The target is a virulence factor domain-containing protein from Chloroflexota, possibly a single domain of it.

Target sequence: MTINIRIMYWKEIPLQVEGVEGSNRNSFTLDSRFQEAADAIAMFDGSYGSDAYLDGFQWKEHGTFEGDLDTVVNLKLKEINERMPENFVSILRDLIKKNKRNPSPGSIDYLWNENG

Starting nanobody, numbered sequentially rather than by an antibody scheme: QVQLVETGGGLVQAGGSLRLSCAASGNTIELYVFGWFRQAPGKQRELVAAILNDRFTHYADSVKGRFTISRDNTKGSVYLQMNSLKPEDTAVYYCAARDPNEGPGGDIYWGRGTQVTVSS

Backbone model:
């Protein structure tokens, strides 16, 4: 069974993983630290409480995988939850301070995605 | 083609409660992210709460613990339950929606607003 995986981001921070198989879809939220990170970065970059916060939510296609829908999605959740460095918010703040931030979905996926 | 209509505003004494409703219509509206914003006289519009789905909500610090955002996709409705209201919550409240499949700079759709007035 071919499963399409897409990831919901707030700017570059992943928040949810969705698996899609035809008309069937199932989405799961990453660990709470990811939403906490999005809020912390929104406070840091000045988008907290403004239209820019709502603008930050975007889906990005991640890839296609073979397997059962829930199994494929849960493996991706586990991968992101376990591999994203505990200090990734500090890494993002440093990128912002150095004017090296790319706020687009996927731009920090190299921190958790070995193919990336 | 997205239309948003807010109801439920009014006058309430401090400490009271109100529930705002946003009737939303449009193609694929169930896939949109929603927010409640408010604007007091002479101030910039500010985000109060946002909801992607039942599992992802966001609140401004000033309303955490007092306000709850929720949605009912079967009715096409988004709600803001406002408890423990304070005079500083007085504002016009707007429902807003955005298609997260669009990139940055996509349209944000706005309702006409509903007045909330909290008297001391």
């Amino acid at each position: 069974m071919t499963i399409n995986i897409r990831i919901m981001y707030w700017k570059e921070i992943p928040l949810q993983v969705e698996g899609v198989e035809g008309s069937n879809r199932n989405s799961f939220t990453l660990d709470s630290r990811f939403q906490e990170a999005a809020d912390a970065i929104a406070m840091f970059d000045g988008s907290y409480g403004s239209d820019a916060y709502l603008d930050g939510f975007q889906w990005k296609e991640h890839g296609t995988f073979e397997g059962d829908l829930d199994t494929v999605v849960n493996l991706k959740l586990k991968e992101i939850n376990e591999r994203m460095p505990e200090n990734f918010v500090s890494i993002l703040r440093d990128l912002i301070k150095k004017n090296k931030r790319n706020p687009s979905p996927g731009s920090i996926d190299y921190l958790w995605n070995e193919n990336g | 083609q997205v239309q948003l209509v807010e109801t439920g505003g009014g006058l309430v004494q401090a400490g009271g409660s109100l529930r705002l409703s946003c009737a939303a219509s449009g193609n694929t509206i169930e896939l949109y992210v929603f927010g409640w914003f408010r604007q007091a006289p002479g101030k910039q519009r500010e985000l109060v709460a946002a909801i992607l789905n039942d599992r992802f909500t966001h609140y401004a610090d000033s309303v955490k613990g007092r306000f709850t955002i929720s949605r009912d996709n079967t009715k096409g409705s988004v709600y803001l339950q406002m408890n423990s209201l304070k005079p500083e919550d007085t504002a016009v409240y707007y429902c807003a929606a955005r298609d997260p499949n669009e990139g940055p700079g996509g349209d944000i759709y706005w309702g006409r607003g509903t007045q909330v007035t909290v008297s001391s």

All structures and effects on binding are estimates from computation, not measurements.

Step 1 makes T57S and R98L. The binder's Thr57 has a backbone hydrogen bond to target Gln35, while Arg98 in CDR3 salt-bridges target Asp55 and hydrogen-bonds to the backbone of target Asp55 and Phe57. I'd call the pair a heavy loser for predicted binding. Ser57 keeps its bond, but Leu98 only packs against target Leu54 and Asp55, so its lost polar contacts are the likelier cause.

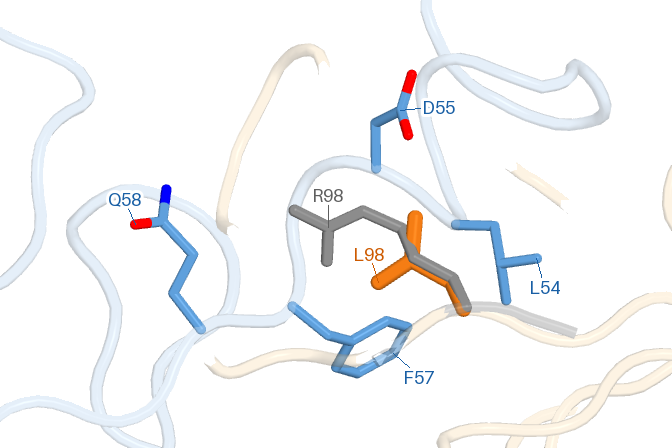
R98L near target Leu54, Asp55 and Phe57, with the old side chain gray, the new one orange and target residues blue. These views use one predicted model apiece and draw its polar contacts as dashes; the discussion ignores those that don't recur across predictions.

Step 2 makes F56Y, where the CDR2 ring lies against target Leu15, Gln35 and Phe57, and R98K, at the salt bridge to target Asp55. Binding is expected to increase, and this variant becomes the parent. Tyr56 keeps the packing, while Lys98 retains arginine's polar contacts and adds packing on target Leu54. Both swaps conserve useful chemistry, and neither can be credited alone.

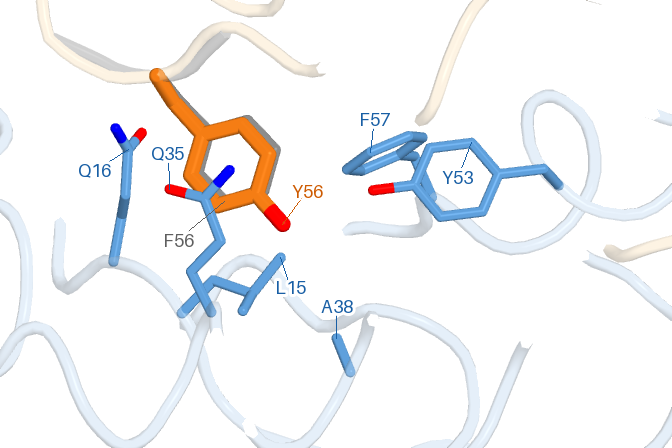
F56Y near target Leu15, Gln35 and Phe57.

Step 3 combines A96S, which alters a residue grazing target Leu54, with K98T, at the lysine bonded to target Asp55 and Phe57. Predicted binding weakens. Ser96 remains marginal, and Thr98 keeps only the packing on target Leu54, probably because it is too short and uncharged to replace lysine.

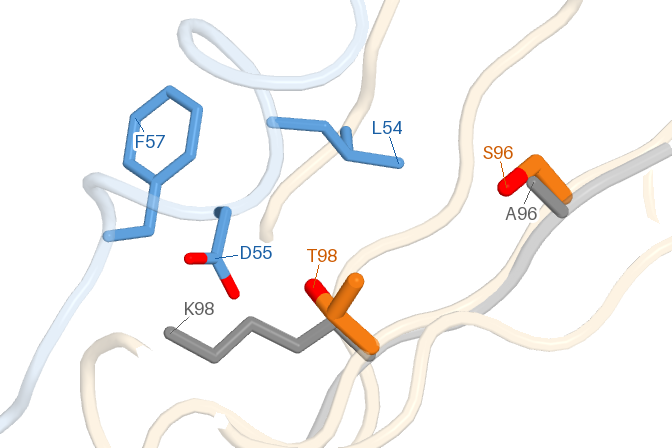
K98T and A96S near target Leu54, Asp55 and Phe57.

Step 4 replaces the same lysine through K98N and adds G103D, at a glycine skirting target Asp55 and Gln58. The computed verdict is a probable impairment. Asn98 bonds to the backbone of target Leu54 but loses lysine's polar contacts, and Asp103 only brushes target Gln58. Removing a positive charge and adding a negative one may suit this acidic patch poorly.

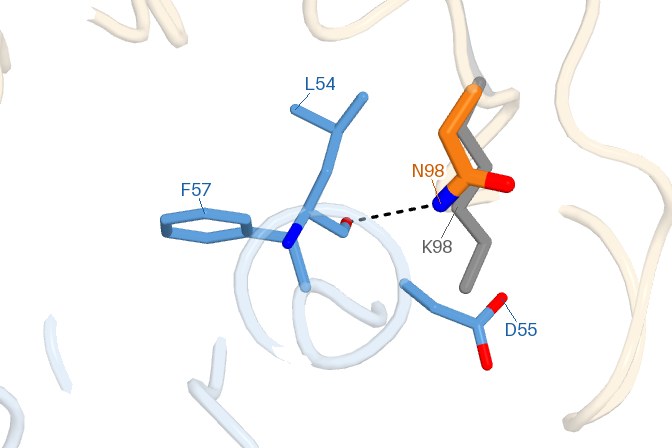
K98N near target Leu54, Asp55 and Phe57.

Step 5 tries Y56R, at the ring packed on target Leu15, Gln35 and Phe57, with G106T, just within reach of target Asp55. I'd call these neutral for predicted binding, and the parent stays. Arg56 turns to target Thr29 and the backbone of target Leu30, while Thr106 remains peripheral. Neighboring CDR2 contacts rearrange, including a new bond from binder Asp54 to target Gln16, perhaps offsetting the lost ring.

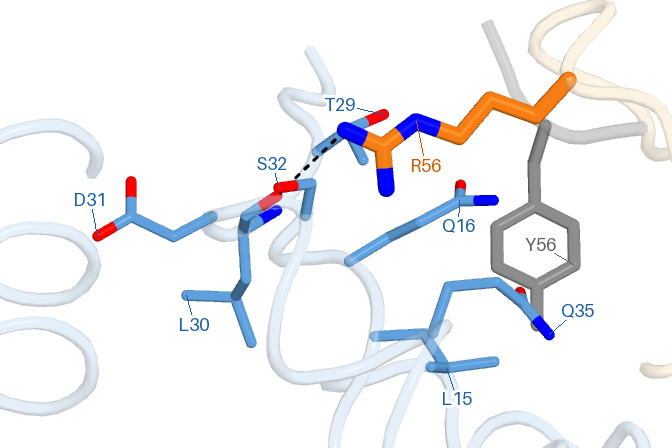
Y56R near target Leu15, Thr29, Leu30 and Gln35.

Step 6 makes P100F and G105N. The binder's Pro100 packs on target Met8 and Trp59 and pairs backbones with the latter, while Gly105 has a backbone bond to target Asp55. Binding is expected to fall sharply. Phe100 keeps proline's contacts, but Asn105 has no stable partner, and Lys98 loses its bond to target Phe57. Either larger side chain may distort CDR3.

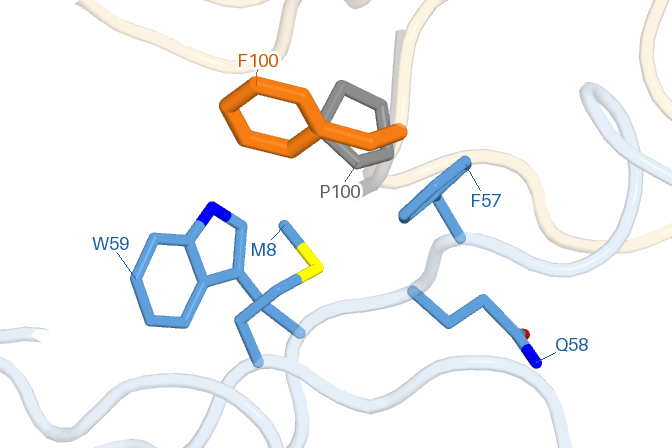
P100F near target Met8 and Trp59.

Step 7 makes G35S and G103A, at glycines that lightly touch the target, the first at Leu54 and the second at Asp55 and Gln58. Predicted binding weakens. Ser35 now packs on target Leu54, Ala103 stays marginal, and CDR2 contacts shift. A hydroxyl may sit poorly against leucine, but the contacts give no clear explanation.

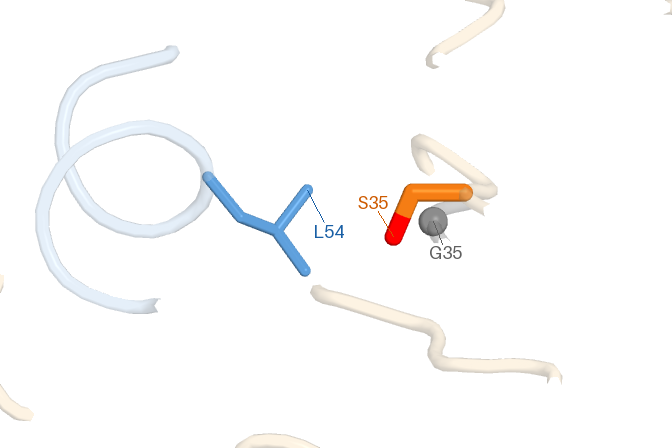
G35S beside target Leu54.

Step 8 makes N53S and H58L in CDR2. Asn53 hydrogen-bonds to target Gln16, while His58 bonds to target Asp39 and Tyr53 and packs on target Tyr48 and Tyr53. The prediction is a large impairment. Ser53 keeps its bond, though binder Arg55 loses one to target Ser27. Leu58 preserves the packing but cannot make histidine's hydrogen bonds, which plausibly explains much of the drop.

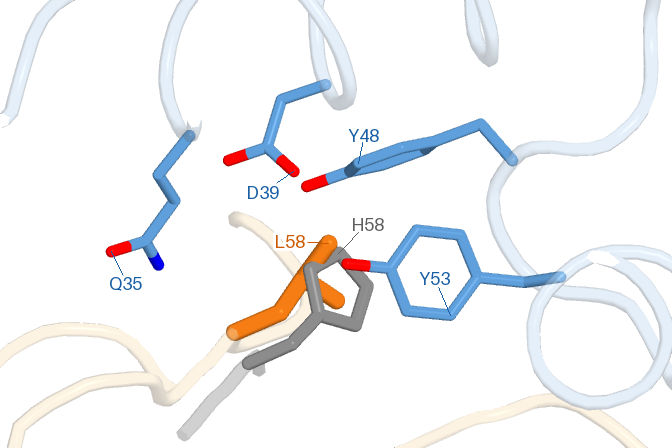
H58L near target Asp39, Tyr48 and Tyr53.

Step 9 pairs Y56F, against target Leu15, Gln35 and Phe57, with H58Y, at the histidine bonded to target Asp39 and Tyr53. I'd call this a loser for predicted binding. Both new rings keep the packing, but Tyr58 makes neither hydrogen bond, suggesting that the position needs histidine's polar geometry as well as a ring.

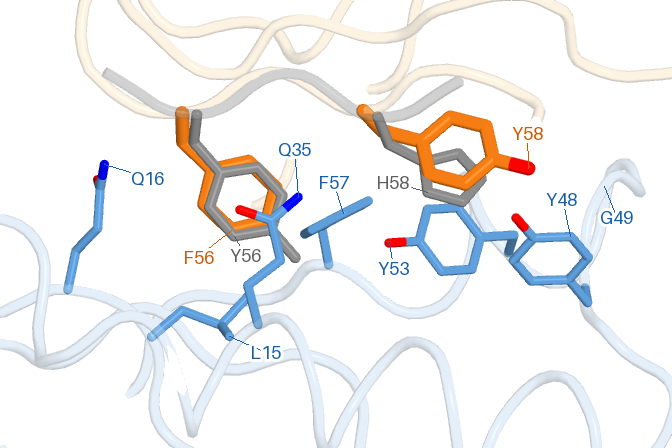
Y56F and H58Y near target Leu15, Tyr48, Tyr53 and Phe57.

Step 10 repeats Y56F at the same packing site and adds T57D, where the binder's backbone bonds to target Gln35. Binding is expected to decrease. Phe56 packs as before, but Asp57 makes no lasting contact. Since serine kept the backbone bond, aspartate may be displacing this stretch of CDR2.

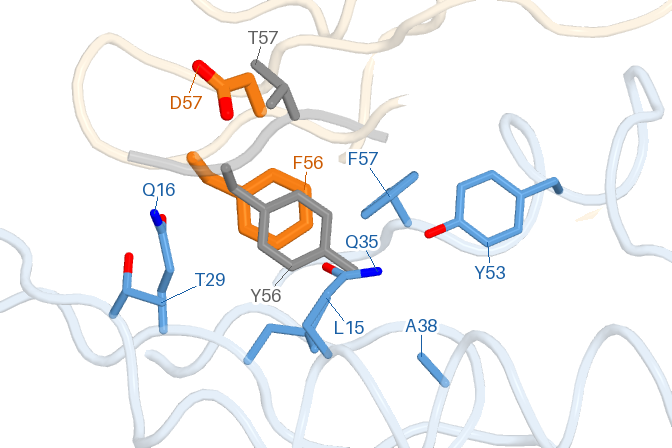
Y56F and T57D near target Leu15, Gln35 and Phe57.

Step 11 makes G35R, at the glycine beside target Leu54, and Y56I, at the ring on target Leu15, Gln35 and Phe57. Predicted binding weakens severely. The variant cannot be placed reliably on the target, so its contacts are unknown. Arginine may simply not fit where glycine sat, though isoleucine could also contribute.

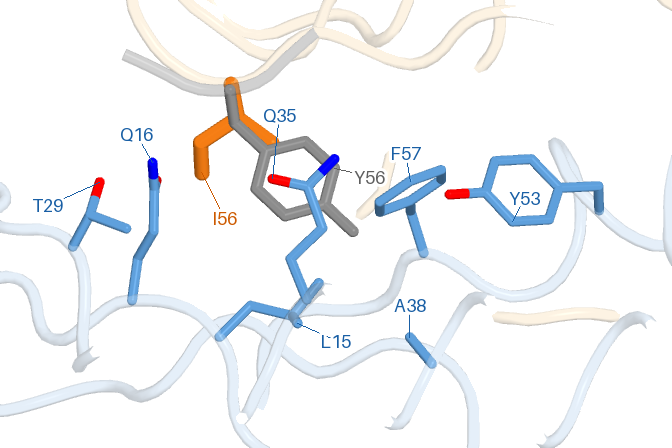
Y56I near target Leu15, Gln35 and Phe57, with the variant laid onto the parent's pose.

Step 12 combines F34W, in CDR1 at the fringe of target Leu54, with N53L, at the hydrogen bond to target Gln16. The computed result is a probable impairment. Trp34 has no consistent contact, and Leu53 trades its bond for packing on target Met8 and Trp59. Binder Arg55 loses target Ser27 and Tyr56 loses target Leu15, so the new contacts may come at the cost of CDR2's seating.

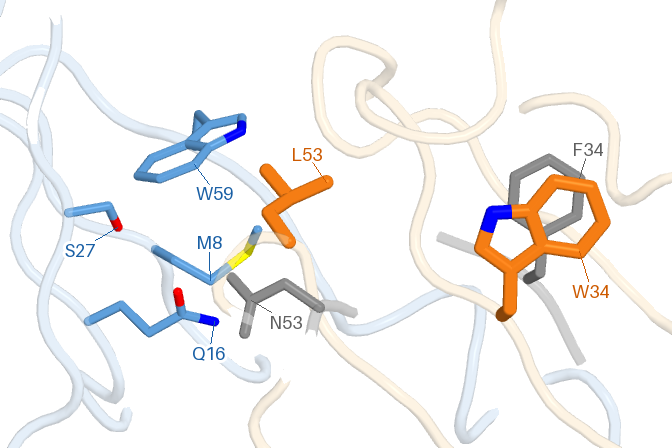
N53L and F34W with target Met8, Gln16 and Trp59.

Step 13 replaces CDR3 prolines through P100T and P104A. Pro100 rests on target Met8 and Trp59, while Pro104 only skims target Asp55 and Gln58. I'd call the pair a winner for predicted binding, and it becomes the parent. Thr100 keeps the backbone pairing with target Trp59 and adds another hydrogen bond to it, while Ala104 stays peripheral. Binder Tyr56 also gains a bond to target Tyr53. These gains may outweigh the lost salt bridge between binder Arg45 and target Asp51.

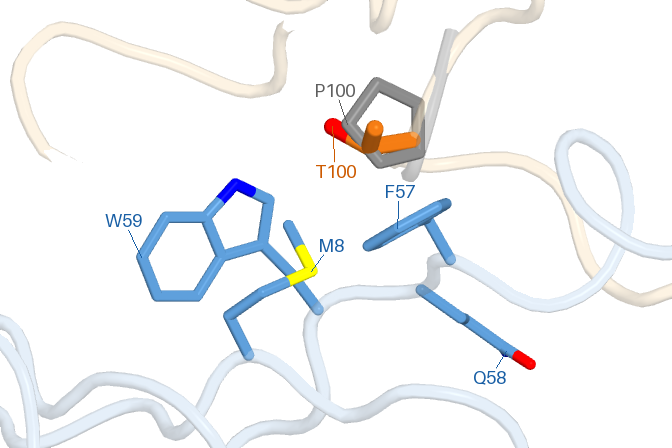
P100T near target Met8 and Trp59.

Step 14 makes Y56F, at the tyrosine now bonded to target Tyr53, and A104P, at the edge of target Asp55 and Gln58. Binding is expected to decrease. Phe56 retains the packing but lacks the bonding hydroxyl, and Pro104 adds no contact. The missing bond or a stiffer loop could be responsible.

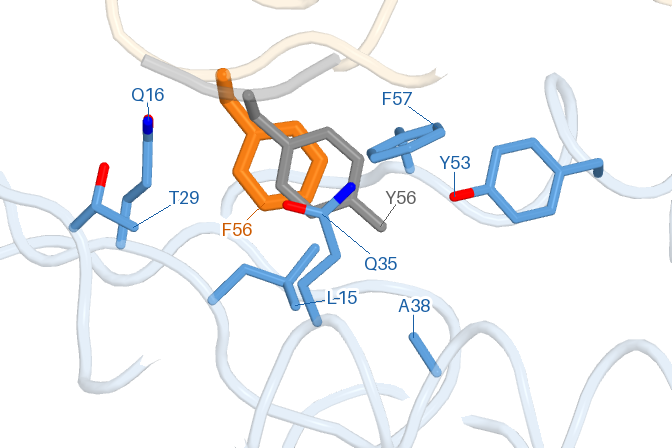
Y56F near target Leu15, Tyr53 and Phe57.

Step 15 makes N53D, at the bond to target Gln16, and G103P, which lies just beside target Asp55 and Gln58. Predicted binding improves, and both swaps enter the parent. Asp53 keeps the bond and Pro103 stays marginal, so the contacts do not explain the gain. Aspartate may be a better acceptor, or proline may preorganize CDR3.

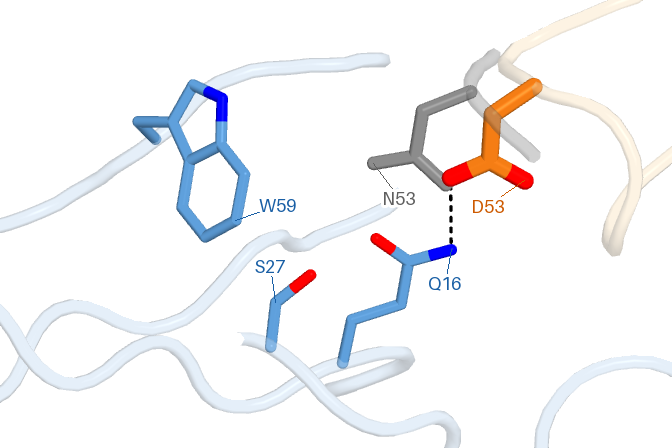
N53D near target Gln16, Ser27 and Trp59.

Step 16 makes Y56F and T100P, at residues whose polar contacts include target Tyr53 and Trp59, respectively. The prediction is a probable impairment. Packing and backbone pairing persist, and binder Lys98 regains a salt bridge to target Asp55 that the parent lacks. However, each swap removes a hydroxyl and a hydrogen bond, which seems to matter more.

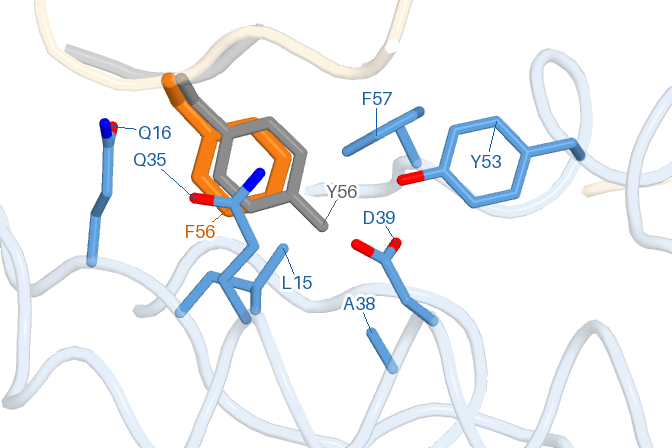
Y56F near target Gln35, Tyr53 and Phe57.

Step 17 tries Y59N, where the binder's backbone bonds to target Tyr48, and A104S, on the margin of target Asp55 and Gln58. I'd call this neutral for predicted binding, so the parent stays. Ser104 hydrogen-bonds to both neighbors, but Asn59 only grazes target Tyr48, and binder Tyr56 and His58 lose their bonds to target Tyr53. Gains in CDR3 may cancel losses in CDR2.

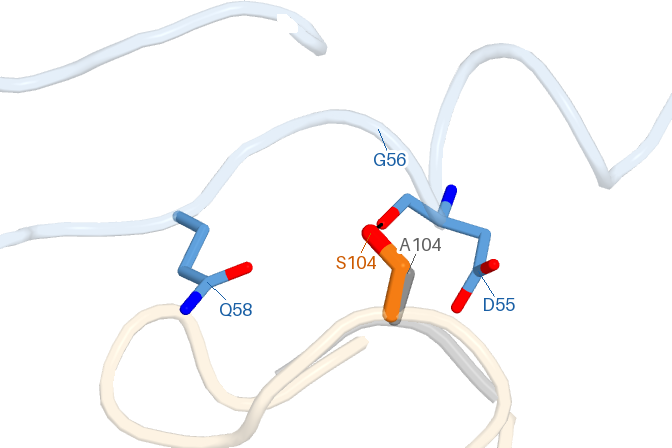
A104S near target Asp55 and Gln58.

Step 18 applies Y56F and A104P to the present parent, where Tyr56 still bonds to target Tyr53 and Ala104 skims target Asp55 and Gln58. Binding is expected to decrease. As in step 14, the bond disappears and proline contributes no new contact, which supports the pattern without separating the swaps.

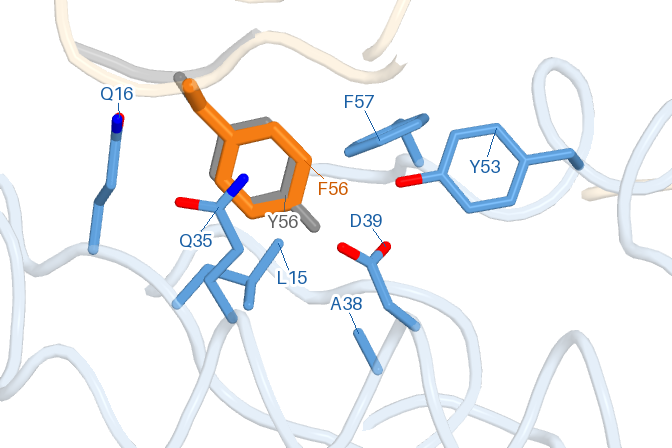
Y56F near target Leu15, Tyr53 and Phe57.

Step 19 makes L52E and R55I in CDR2. Leu52 packs on target Met8 and Phe57, and Arg55 hydrogen-bonds to target Gln16 and Ser27. Predicted binding weakens greatly. Glu52 keeps target Met8 and bonds to target Gln16 but leaves target Phe57, Ile55 makes no stable contact, and Tyr56 loses its bond to target Tyr53. A charge on a hydrophobic patch and the loss of arginine's bonds are both plausible causes.

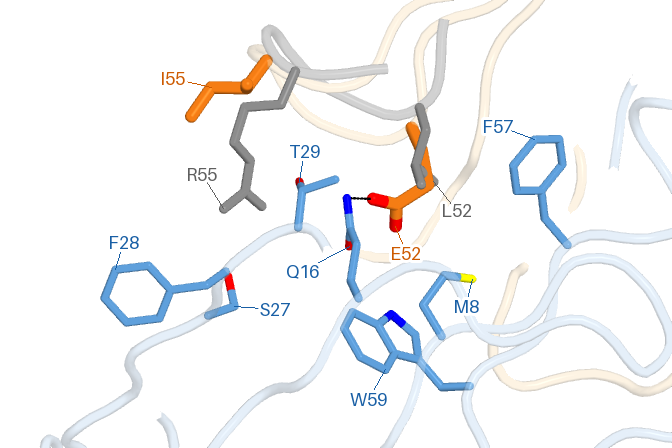
L52E and R55I near target Met8, Gln16, Ser27 and Phe57.

The best design is the parent from step 15, carrying N53D, F56Y, R98K, P100T, G103P and P104A. It is predicted to bind far better than the start, with a confidently modelled interface.

Final sequence: QVQLVETGGGLVQAGGSLRLSCAASGNTIELYVFGWFRQAPGKQRELVAAILDDRYTHYADSVKGRFTISRDNTKGSVYLQMNSLKPEDTAVYYCAAKDTNEPAGGDIYWGRGTQVTVSS

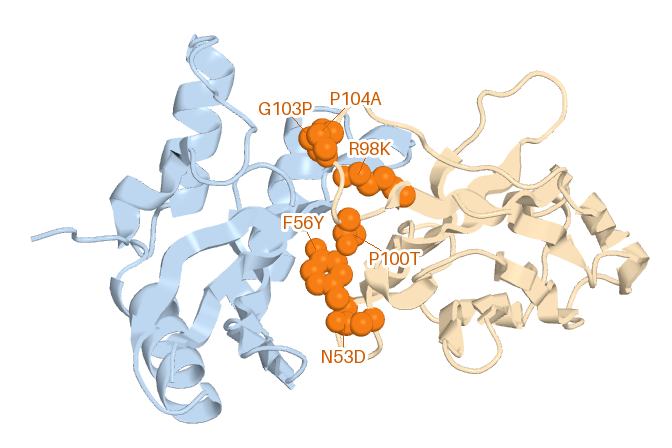
The final complex, with the target pale blue, the binder pale orange and side chains that differ from the start as orange spheres.

Although every swap was tested in a pair, the predictions favor a fairly clear arrangement. In CDR3, position 98 prefers a long cationic side chain that reaches the backbone of target Asp55 and Phe57. Threonine suits position 100, against target Met8 and Trp59, supported by Pro103, a small residue at 104 and Gly105.

In CDR2, they favor hydrophobic Leu52 on target Met8 and Phe57, polar Asp53 and Arg55 by target Gln16 and Ser27, and Thr57 by target Gln35. Tyr56 combines packing with a bond to target Tyr53, and His58 bonds to target Asp39 and Tyr53. The binder's Val33, Phe37, Leu47 and Trp110, never varied, pack around target residues 49 to 57.

The predictions disfavor uncharged residues at binder position 98, replacing His58, enlarging Gly35 or Gly105, placing acids at 52 or 57, and exchanging CDR2's hydrogen bonds for hydrophobic packing alone.